Interviewer: An arginine on one of the target's helices sits among acidic side chains from a 63-residue minibinder. The target is a redox-active protein with a C_GCAxxG_C_C motif, from Eubacteriales.

Its sequence is: MIDYETIARGNHRSGMNCAMAVYDALGMNNPNKTAAPRPRENGGMCGAVLAAEQTIRELGGTDEDIAEFERRFIEKHKYLKCGELRGFLSGKCNDYVGTAAAIVGQMGIIE

The starting binder is: SYQRLVNRVLAVLRSGLPPAVKIRRHEALIAETEREARRLKDGKYWDLAADIDFLVMKLEAQQ

Structure prediction before any mutation:
């Protein structure tokens, strides 16, 4: 079984933004689609969450799959938005990156 | 380095400057932080840029 969490956390530590770290770990292509996400452009949503949800849709996932992803993410981290997730300057984004990749990997939608 | 950027963000946040000025200062810090993220290849700088962007979002909502 591929350890998507470890890969995504490593991607982020090596200099990828949250969205790219998740996309790359899940085998999604094209880093140009993952320019560093800006909360102002996406309603404050965490970039790791956004990348995971986009991956689910690209793999043919439904709104129900998105809701299940969000349920699992909230169960672990309580929120979906940057300011709600970590408090300002908490340094927890690597954990969110790891969790987002892990949940998508556990959903059984990746080849 | 990272802590110097954080300190500059906090200085703007805690200042008595008008919100529009705070927004401009934070936007400059976002750009600088993203340049550092590319130069240093460390994801925590991307995280900081996103945190600053979230502060701007909050300031804009208060106007």
């Amino acid at each position: 079984m591929i350890d998507y969490e470890t890969i995504a956390r490593g991607n982020h530590r090596s200099g990828m933004n949250c969205a790219m770290a998740v996309y790359d770990a899940l085998g999604m292509n094209n880093p140009n689609k993952t320019a560093a996400p800006r909360p102002r452009e996406n309603g404050g949503m965490c970039g790791a969450v956004l990348a995971a949800e986009q991956t689910i849709r690209e793999l043919g996932g439904t709104d129900e799959d998105i809701a299940e992803f969000e349920r699992r993410f909230i169960e672990k981290h309580k929120y979906l938005k940057c300011g709600e997730l970590r408090g300002f300057l908490s340094g927890k984004c690597n954990d969110y990156v790891g969790t987002a990749a892990a949940i998508v990997g556990q959903m059984g939608i990746i080849e | 380095s990272y802590q110097r950027l954080v300190n500059r963000v906090l200085a703007v946040l805690r200042s008595g400057l008008p919100p529009a000025v705070k927004i401009r200062r934070h936007e400059a810090l976002i750009a600088e932080t993203e340049r550092e993220a590319r130069r240093l290849k460390d994801g925590k700088y991307w995280d900081l840029a996103a945190d600053i962007d979230f502060l701007v979002m909050k300031l804009e909502a208060q106007q």

How do they meet?

Designer: Every structure and outcome here is computed, and none of these binders has been made or assayed. That arginine is the target's Arg40. The binder's third helix runs past it, also touching the target loops around Gly15 and Phe88.

Interviewer: Round one makes Asp47Asn and Phe54Ile in the binder. Asp47 touches the target's His12 and Cys93, and Phe54 its Pro39, Gly44 and Gly83. What happens?

Designer: The pair is expected to hurt. No reliable bound structure emerges, so the contacts cannot say why.

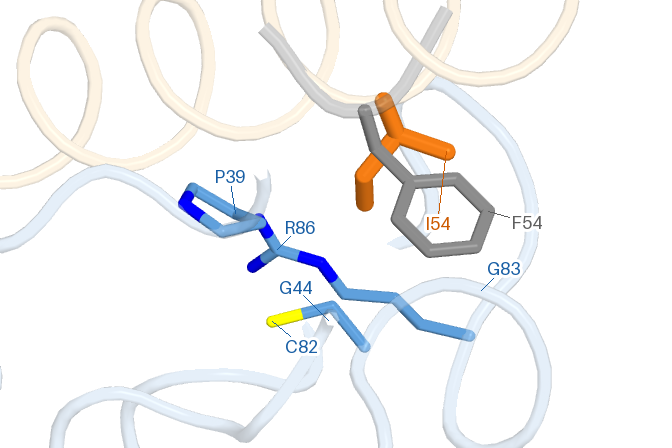
Phe54Ile is shown with the old side chain gray, the new one orange, and target residues including Pro39 and Gly83 blue. Only one of the repeated predictions is pictured each time, with dashes for its possible hydrogen bonds; only those that persist from model to model count as bonds in the text.

Interviewer: Round two tries Asp42Ser and Ala50Leu. Asp42 grazes the target's His12, Arg13 and Gly15, while Ala50 rests on its Pro39.

Designer: This is expected to help, and becomes the current lead. The binder shifts, Ser42 only brushes Gly15, and Leu50 reaches the target's Cys82 and Arg86 as well as Pro39. Leucine may fill space that alanine leaves empty, though neither mutation is tried alone.

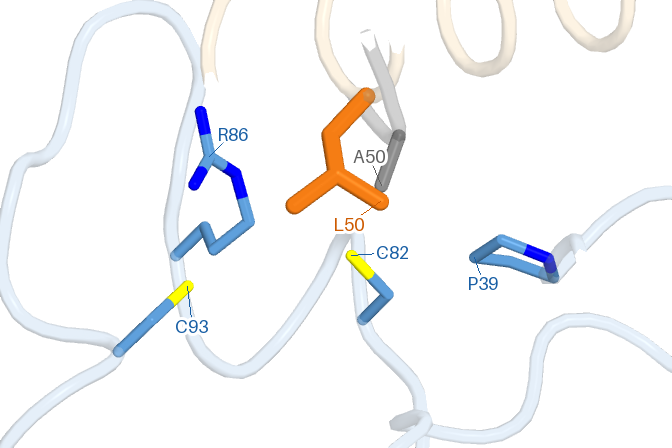
Ala50Leu is shown with target Pro39, Cys82, Arg86 and Cys93.

Interviewer: Round three brings Glu27Trp and Ile30Trp to the second helix. Glu27 forms a salt bridge with target Arg40, and Ile30 lies against target Arg38.

Designer: Together they are expected to hurt. The tryptophans still meet the arginines, but the salt bridges from binder positions 27 and 34 disappear. Aromatic bulk seems a poor exchange for charge pairing here.

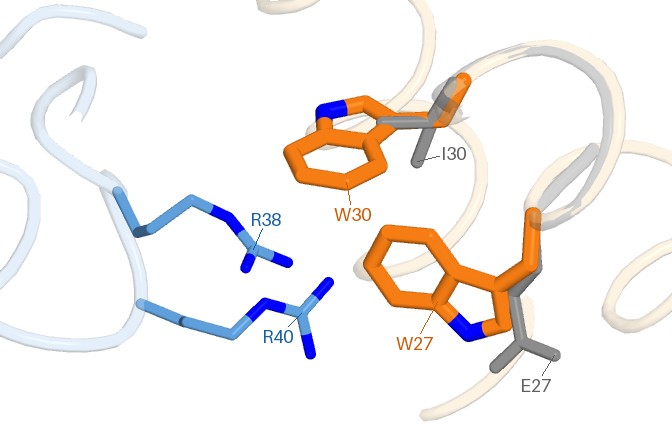
Glu27Trp and Ile30Trp appear by target Arg38 and Arg40, with the old binder laid onto the new pose.

Interviewer: What about Asp47Glu and Val56Ile in round four? Asp47 now pairs with target Arg86, and Val56 touches target Arg40.

Designer: They are expected to help, and both are kept. Glu47 retains the salt bridge, adds a backbone hydrogen bond with Arg86 and reaches the target's Gly91 and Cys93. Ile56 stays on Arg40. Glutamate's extra length plausibly suits this loop, but isoleucine may contribute too.

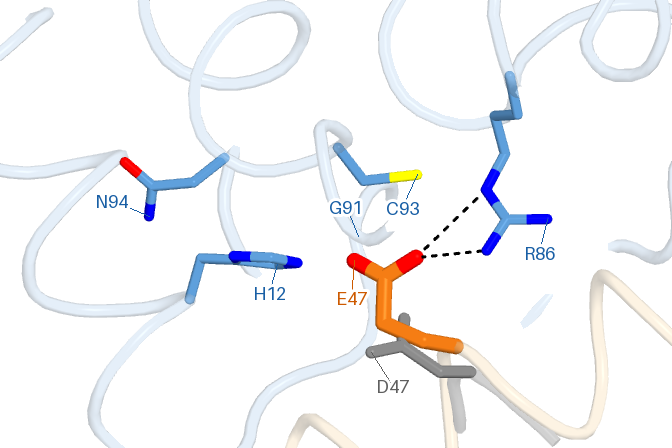
Asp47Glu is shown with target Arg86, Gly91 and Cys93.

Interviewer: Round five is Trp46Glu with Asp53Glu. Trp46 hydrogen-bonds to the target's Gly15 backbone and covers its Asn17, Met20 and Ala36. Asp53 sits against target Pro39 and bonds to the Arg40 backbone.

Designer: That is expected to hurt badly, and the binder's placement becomes uncertain. Glutamate lacks tryptophan's broad ring and hydrogen-bond donor, which may be part of the cost.

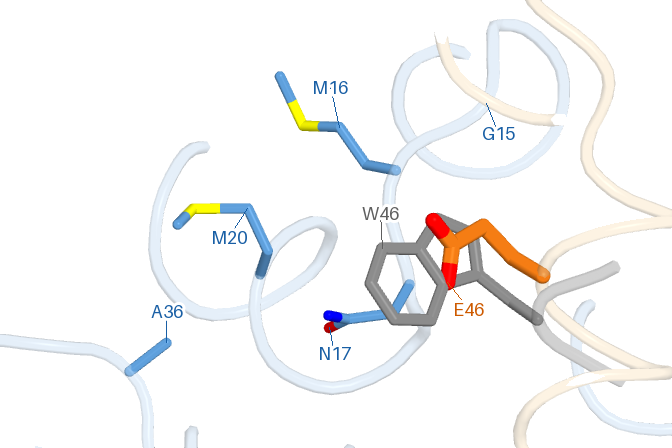
Trp46Glu is shown with target Gly15, Asn17, Met20 and Ala36.

Interviewer: Round six changes the same tryptophan, pairing Trp46Tyr with Met57Asp. Met57 lies on the target's Pro39, Arg40 and Gly44.

Designer: These are expected to hurt greatly, with no dependable structure to inspect. Tyrosine may not reproduce the indole's fit, or aspartate may put charge where nonpolar packing is needed.

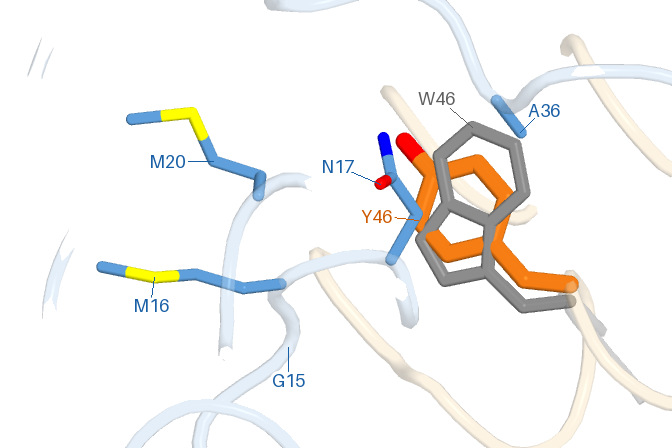
Trp46Tyr is shown with target Gly15, Asn17, Met20 and Ala36.

Interviewer: Round seven has Ile23Trp and Asp51Trp. Ile23 skims target Arg40. Asp51 pairs with target Arg86, touches Phe88 and bonds to the Leu89 backbone.

Designer: The mutations are expected to hurt severely. The complex is too uncertain to read, but tryptophan cannot supply that salt bridge and may crowd the loop.

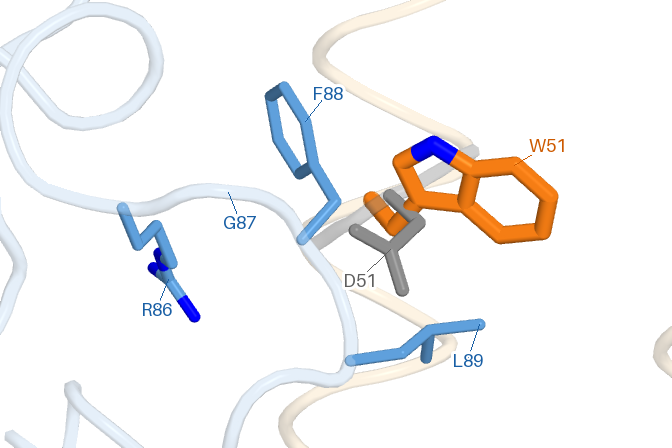
Asp51Trp is shown with target Arg86, Phe88 and Leu89.

Interviewer: Round eight is Lys41Arg alone, at a binder loop residue that brushes the target's Ser14 and Gly15.

Designer: Although the charge is unchanged, it is expected to hurt a great deal. No clear binding arrangement emerges, and lysine's faint contacts don't explain that.

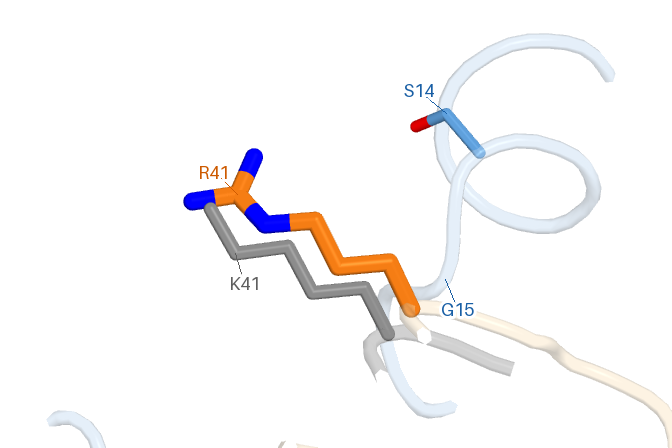
Lys41Arg is shown with target Ser14 and Gly15.

Interviewer: And Ile23Asp with Gly43Asn in round nine? The old residues just reach target Arg40 and Gly15, respectively.

Designer: This combination is expected to hurt sharply. Asp23 finds no lasting partner. Asn43 bonds to the target's His12 backbone, but binder Ile30, Glu47 and Leu50 each lose contact with part of the site. Those losses may outweigh the new bond.

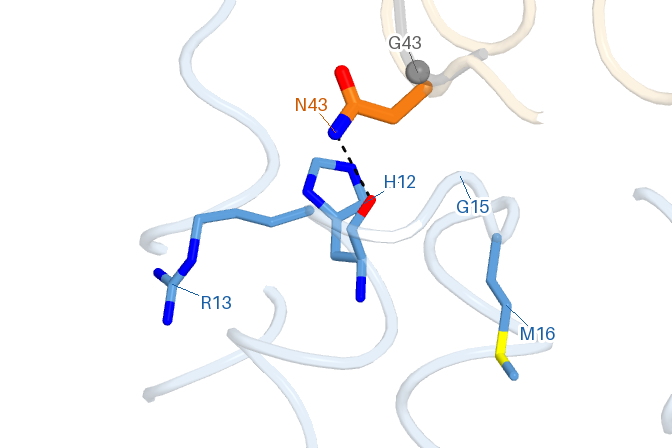
Gly43Asn is shown with target His12, Arg13 and Gly15.

Interviewer: Round ten makes Ile56His, where isoleucine leans on target Arg40.

Designer: By itself it is expected to hurt badly, leaving no trustworthy pose. Valine and isoleucine both fit here, so the arginine's hydrocarbon stem probably prefers an aliphatic neighbour to a polar ring.

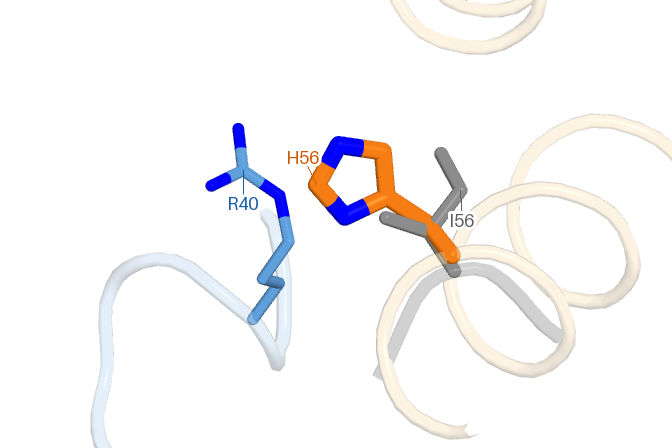
Ile56His is shown with target Arg40.

Interviewer: Round eleven is Gly43Pro, at the start of the third helix, where glycine grazes target Gly15.

Designer: Proline is expected to help, and joins the current lead. It rests against target Arg13, while binder Glu47 gains a hydrogen bond to the target's Cys93 backbone. Proline often suits a helix's first turn, and may stiffen this one while adding contact.

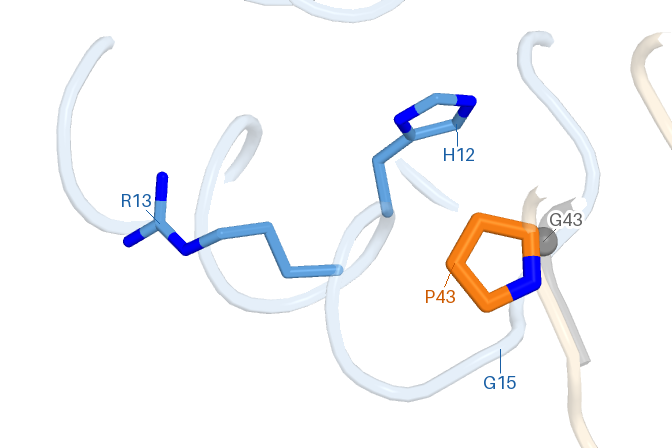
Gly43Pro is shown with target His12, Arg13 and Gly15.

Interviewer: Round twelve combines Arg38Tyr and Glu47Ile. The binder's own Arg38 bonds to the target's Thr34 backbone, and Glu47 engages target Arg86, Gly91 and Cys93.

Designer: They are expected to hurt heavily. Tyr38 makes no steady contact, and Ile47 hardly reaches the glutamate's partners. The lost polar bonds are the likely cause, though the blame cannot be divided.

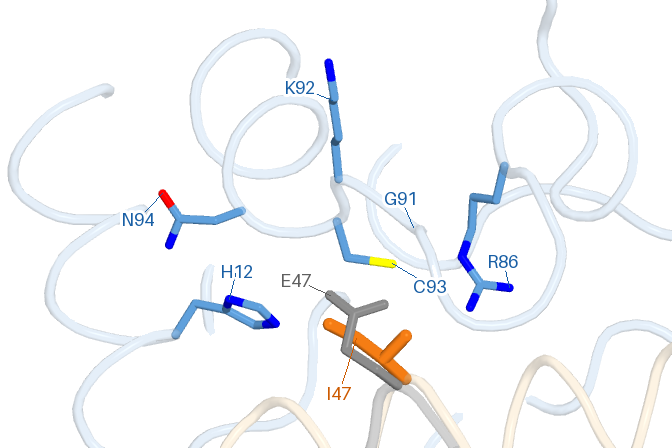
Glu47Ile is shown with target Arg86, Gly91 and Cys93.

Interviewer: Round thirteen repeats Lys41Arg, now with Pro43 present. Lysine still skims the target's Ser14 and Gly15.

Designer: This time it is expected to make little difference, and is not kept. Arginine has the same faint contacts. Proline may make the loop more tolerant, or the earlier prediction may be unreliable.

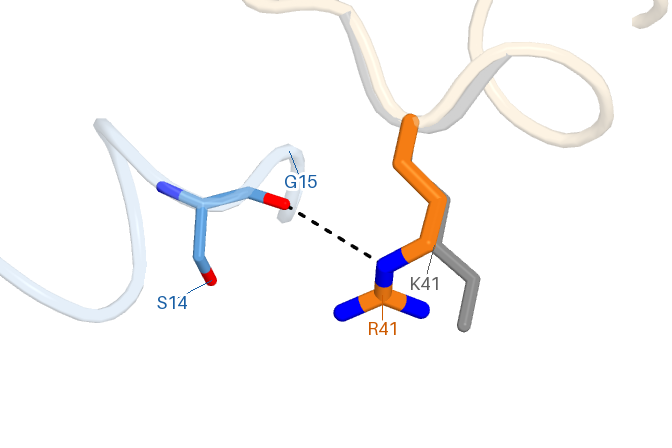
Lys41Arg appears beside target Ser14 and Gly15.

Interviewer: Round fourteen tries Leu55Lys, where leucine lies against target Phe88.

Designer: Lysine is expected to hurt greatly. It still touches Phe88, but binder Leu13 leaves that ring and Asp51 no longer rests on target Leu89. A charge probably unsettles this hydrophobic patch.

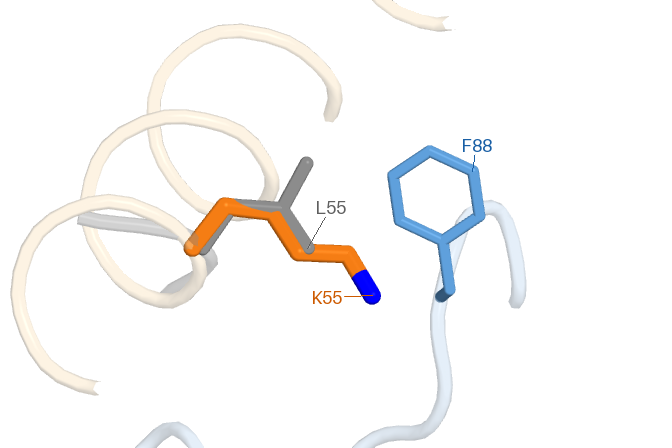
Leu55Lys is shown with target Phe88.

Interviewer: Round fifteen pairs Tyr2Phe with Phe54Asn. Tyr2 has no stable target contact, and Phe54 sits on target Gly83.

Designer: No real change is expected, so the current lead stands. Phe2 grazes target Leu89, and Asn54 brushes target Pro39, Cys82 and Gly83. Gains and losses around target Phe88 may cancel.

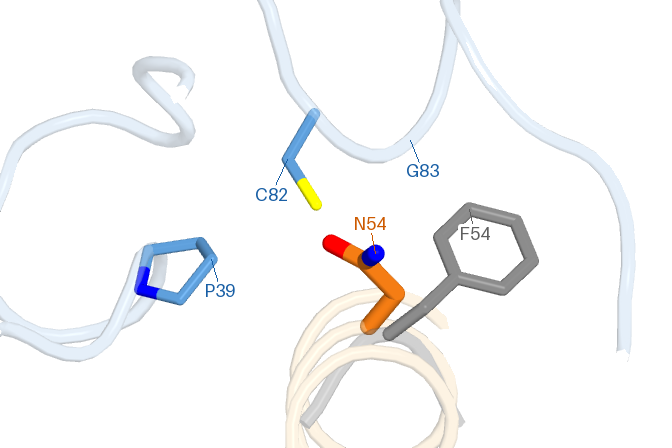
Phe54Asn is shown with target Pro39, Cys82 and Gly83.

Interviewer: Round sixteen revisits Trp46Glu and Asp53Glu. Trp46 now meets the target's Gly15, Met16, Asn17 and Ala36, and Asp53 its Pro39 and Arg40.

Designer: Again they are expected to hurt badly. Glu53 preserves aspartate's contacts, whereas Glu46 loses the Gly15 hydrogen bond and the Ala36 contact. That points toward the tryptophan without isolating it.

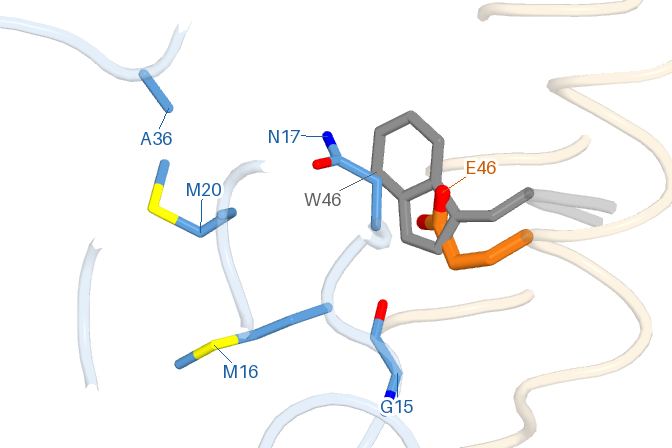
Trp46Glu appears beside target Gly15, Met16, Asn17 and Ala36.

Interviewer: Round seventeen joins Ala20Ser, where there is no steady target contact, to Phe54Asn, over target Gly83.

Designer: The expected effect is neutral, and neither is kept. Ser20 stays unengaged and Asn54 touches only lightly. New contacts from binder Glu47 to the target's Gly91 and Lys92 backbone may compensate.

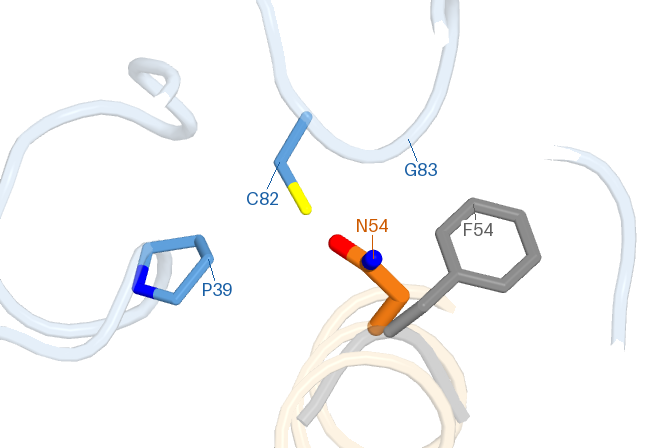
Phe54Asn appears beside target Pro39, Cys82 and Gly83.

Interviewer: Round eighteen makes His26Phe and Ala31Glu. His26 has no regular target partner, and Ala31 just reaches target Arg38.

Designer: Predicted binding stays about level, so the current lead remains. Phe26 is unengaged, while Glu31 forms a salt bridge with that arginine. It may add little because binder Glu34 already pairs there.

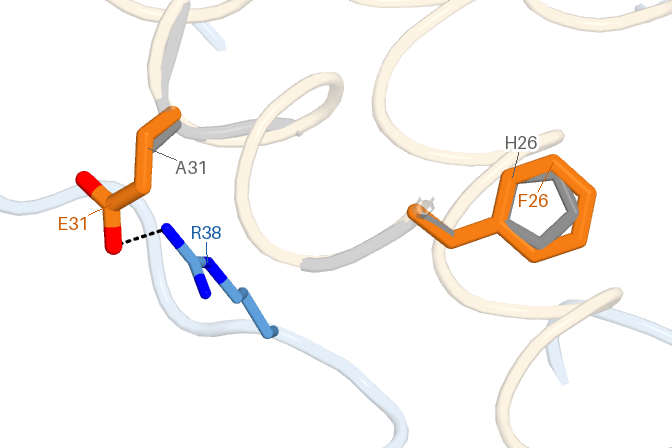
Ala31Glu and His26Phe are shown with target Arg38.

Interviewer: Round nineteen combines Ala31Glu and Phe54Asn, replacing residues that touch target Arg38 and Gly83, respectively.

Designer: They are expected neither to help nor to hurt. Both new side chains make only glancing contact, suggesting that the Glu31 salt bridge is not a firm one.

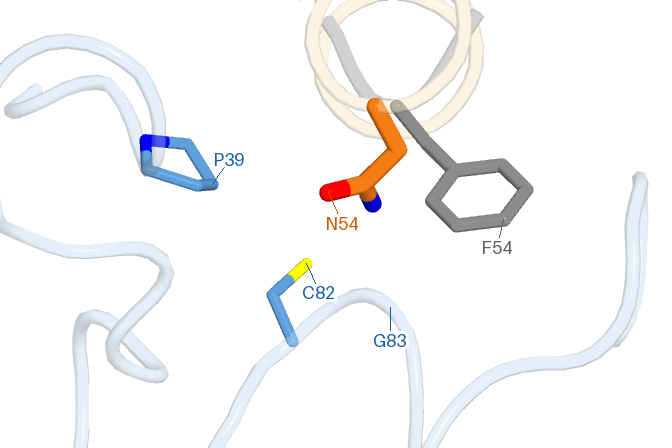
Phe54Asn is drawn with target Pro39, Cys82 and Gly83.

Interviewer: Which design comes out best?

Designer: The one carrying Asp42Ser, Gly43Pro, Asp47Glu, Ala50Leu and Val56Ile. It is predicted to bind far better than the start, with a confidently modelled interface.

Its sequence is: SYQRLVNRVLAVLRSGLPPAVKIRRHEALIAETEREARRLKSPKYWELALDIDFLIMKLEAQQ

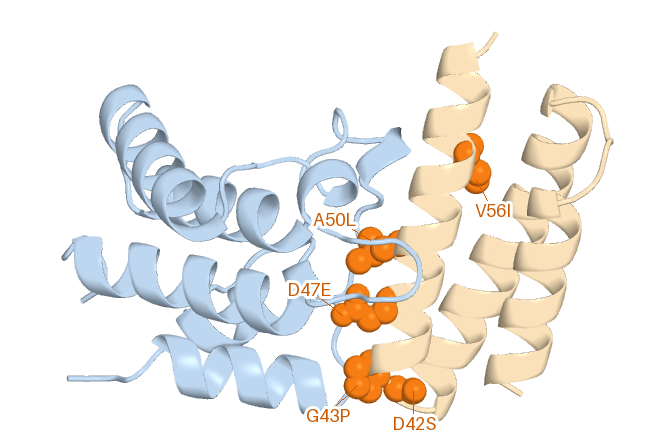
The whole final complex shows the target pale blue, the binder pale orange and the mutated side chains as orange spheres.

Interviewer: So what does this target want from a binder?

Designer: The predictions favor an interface carried by the binder's third helix. That means proline at its start, Trp46 against the target's Gly15 loop, Glu47 and Asp51 pairing with target Arg86, and Leu50 reaching between target Pro39 and Cys82. They favor nonpolar Leu55 on target Phe88, and Ile56 and Met57 along target Arg40, with binder Glu27 and Glu60 meeting its charge and Glu34 meeting target Arg38.

Single mutations support the choices at binder positions 43, 55 and 56, while the rest are inferred from paired changes or contacts. Position 54 appears to tolerate asparagine, and an extra acid at 31 brings no evident gain. The predictions argue against charge or polar rings at the aliphatic positions, replacing Trp46, and trading the arginine-facing acids for hydrophobic bulk.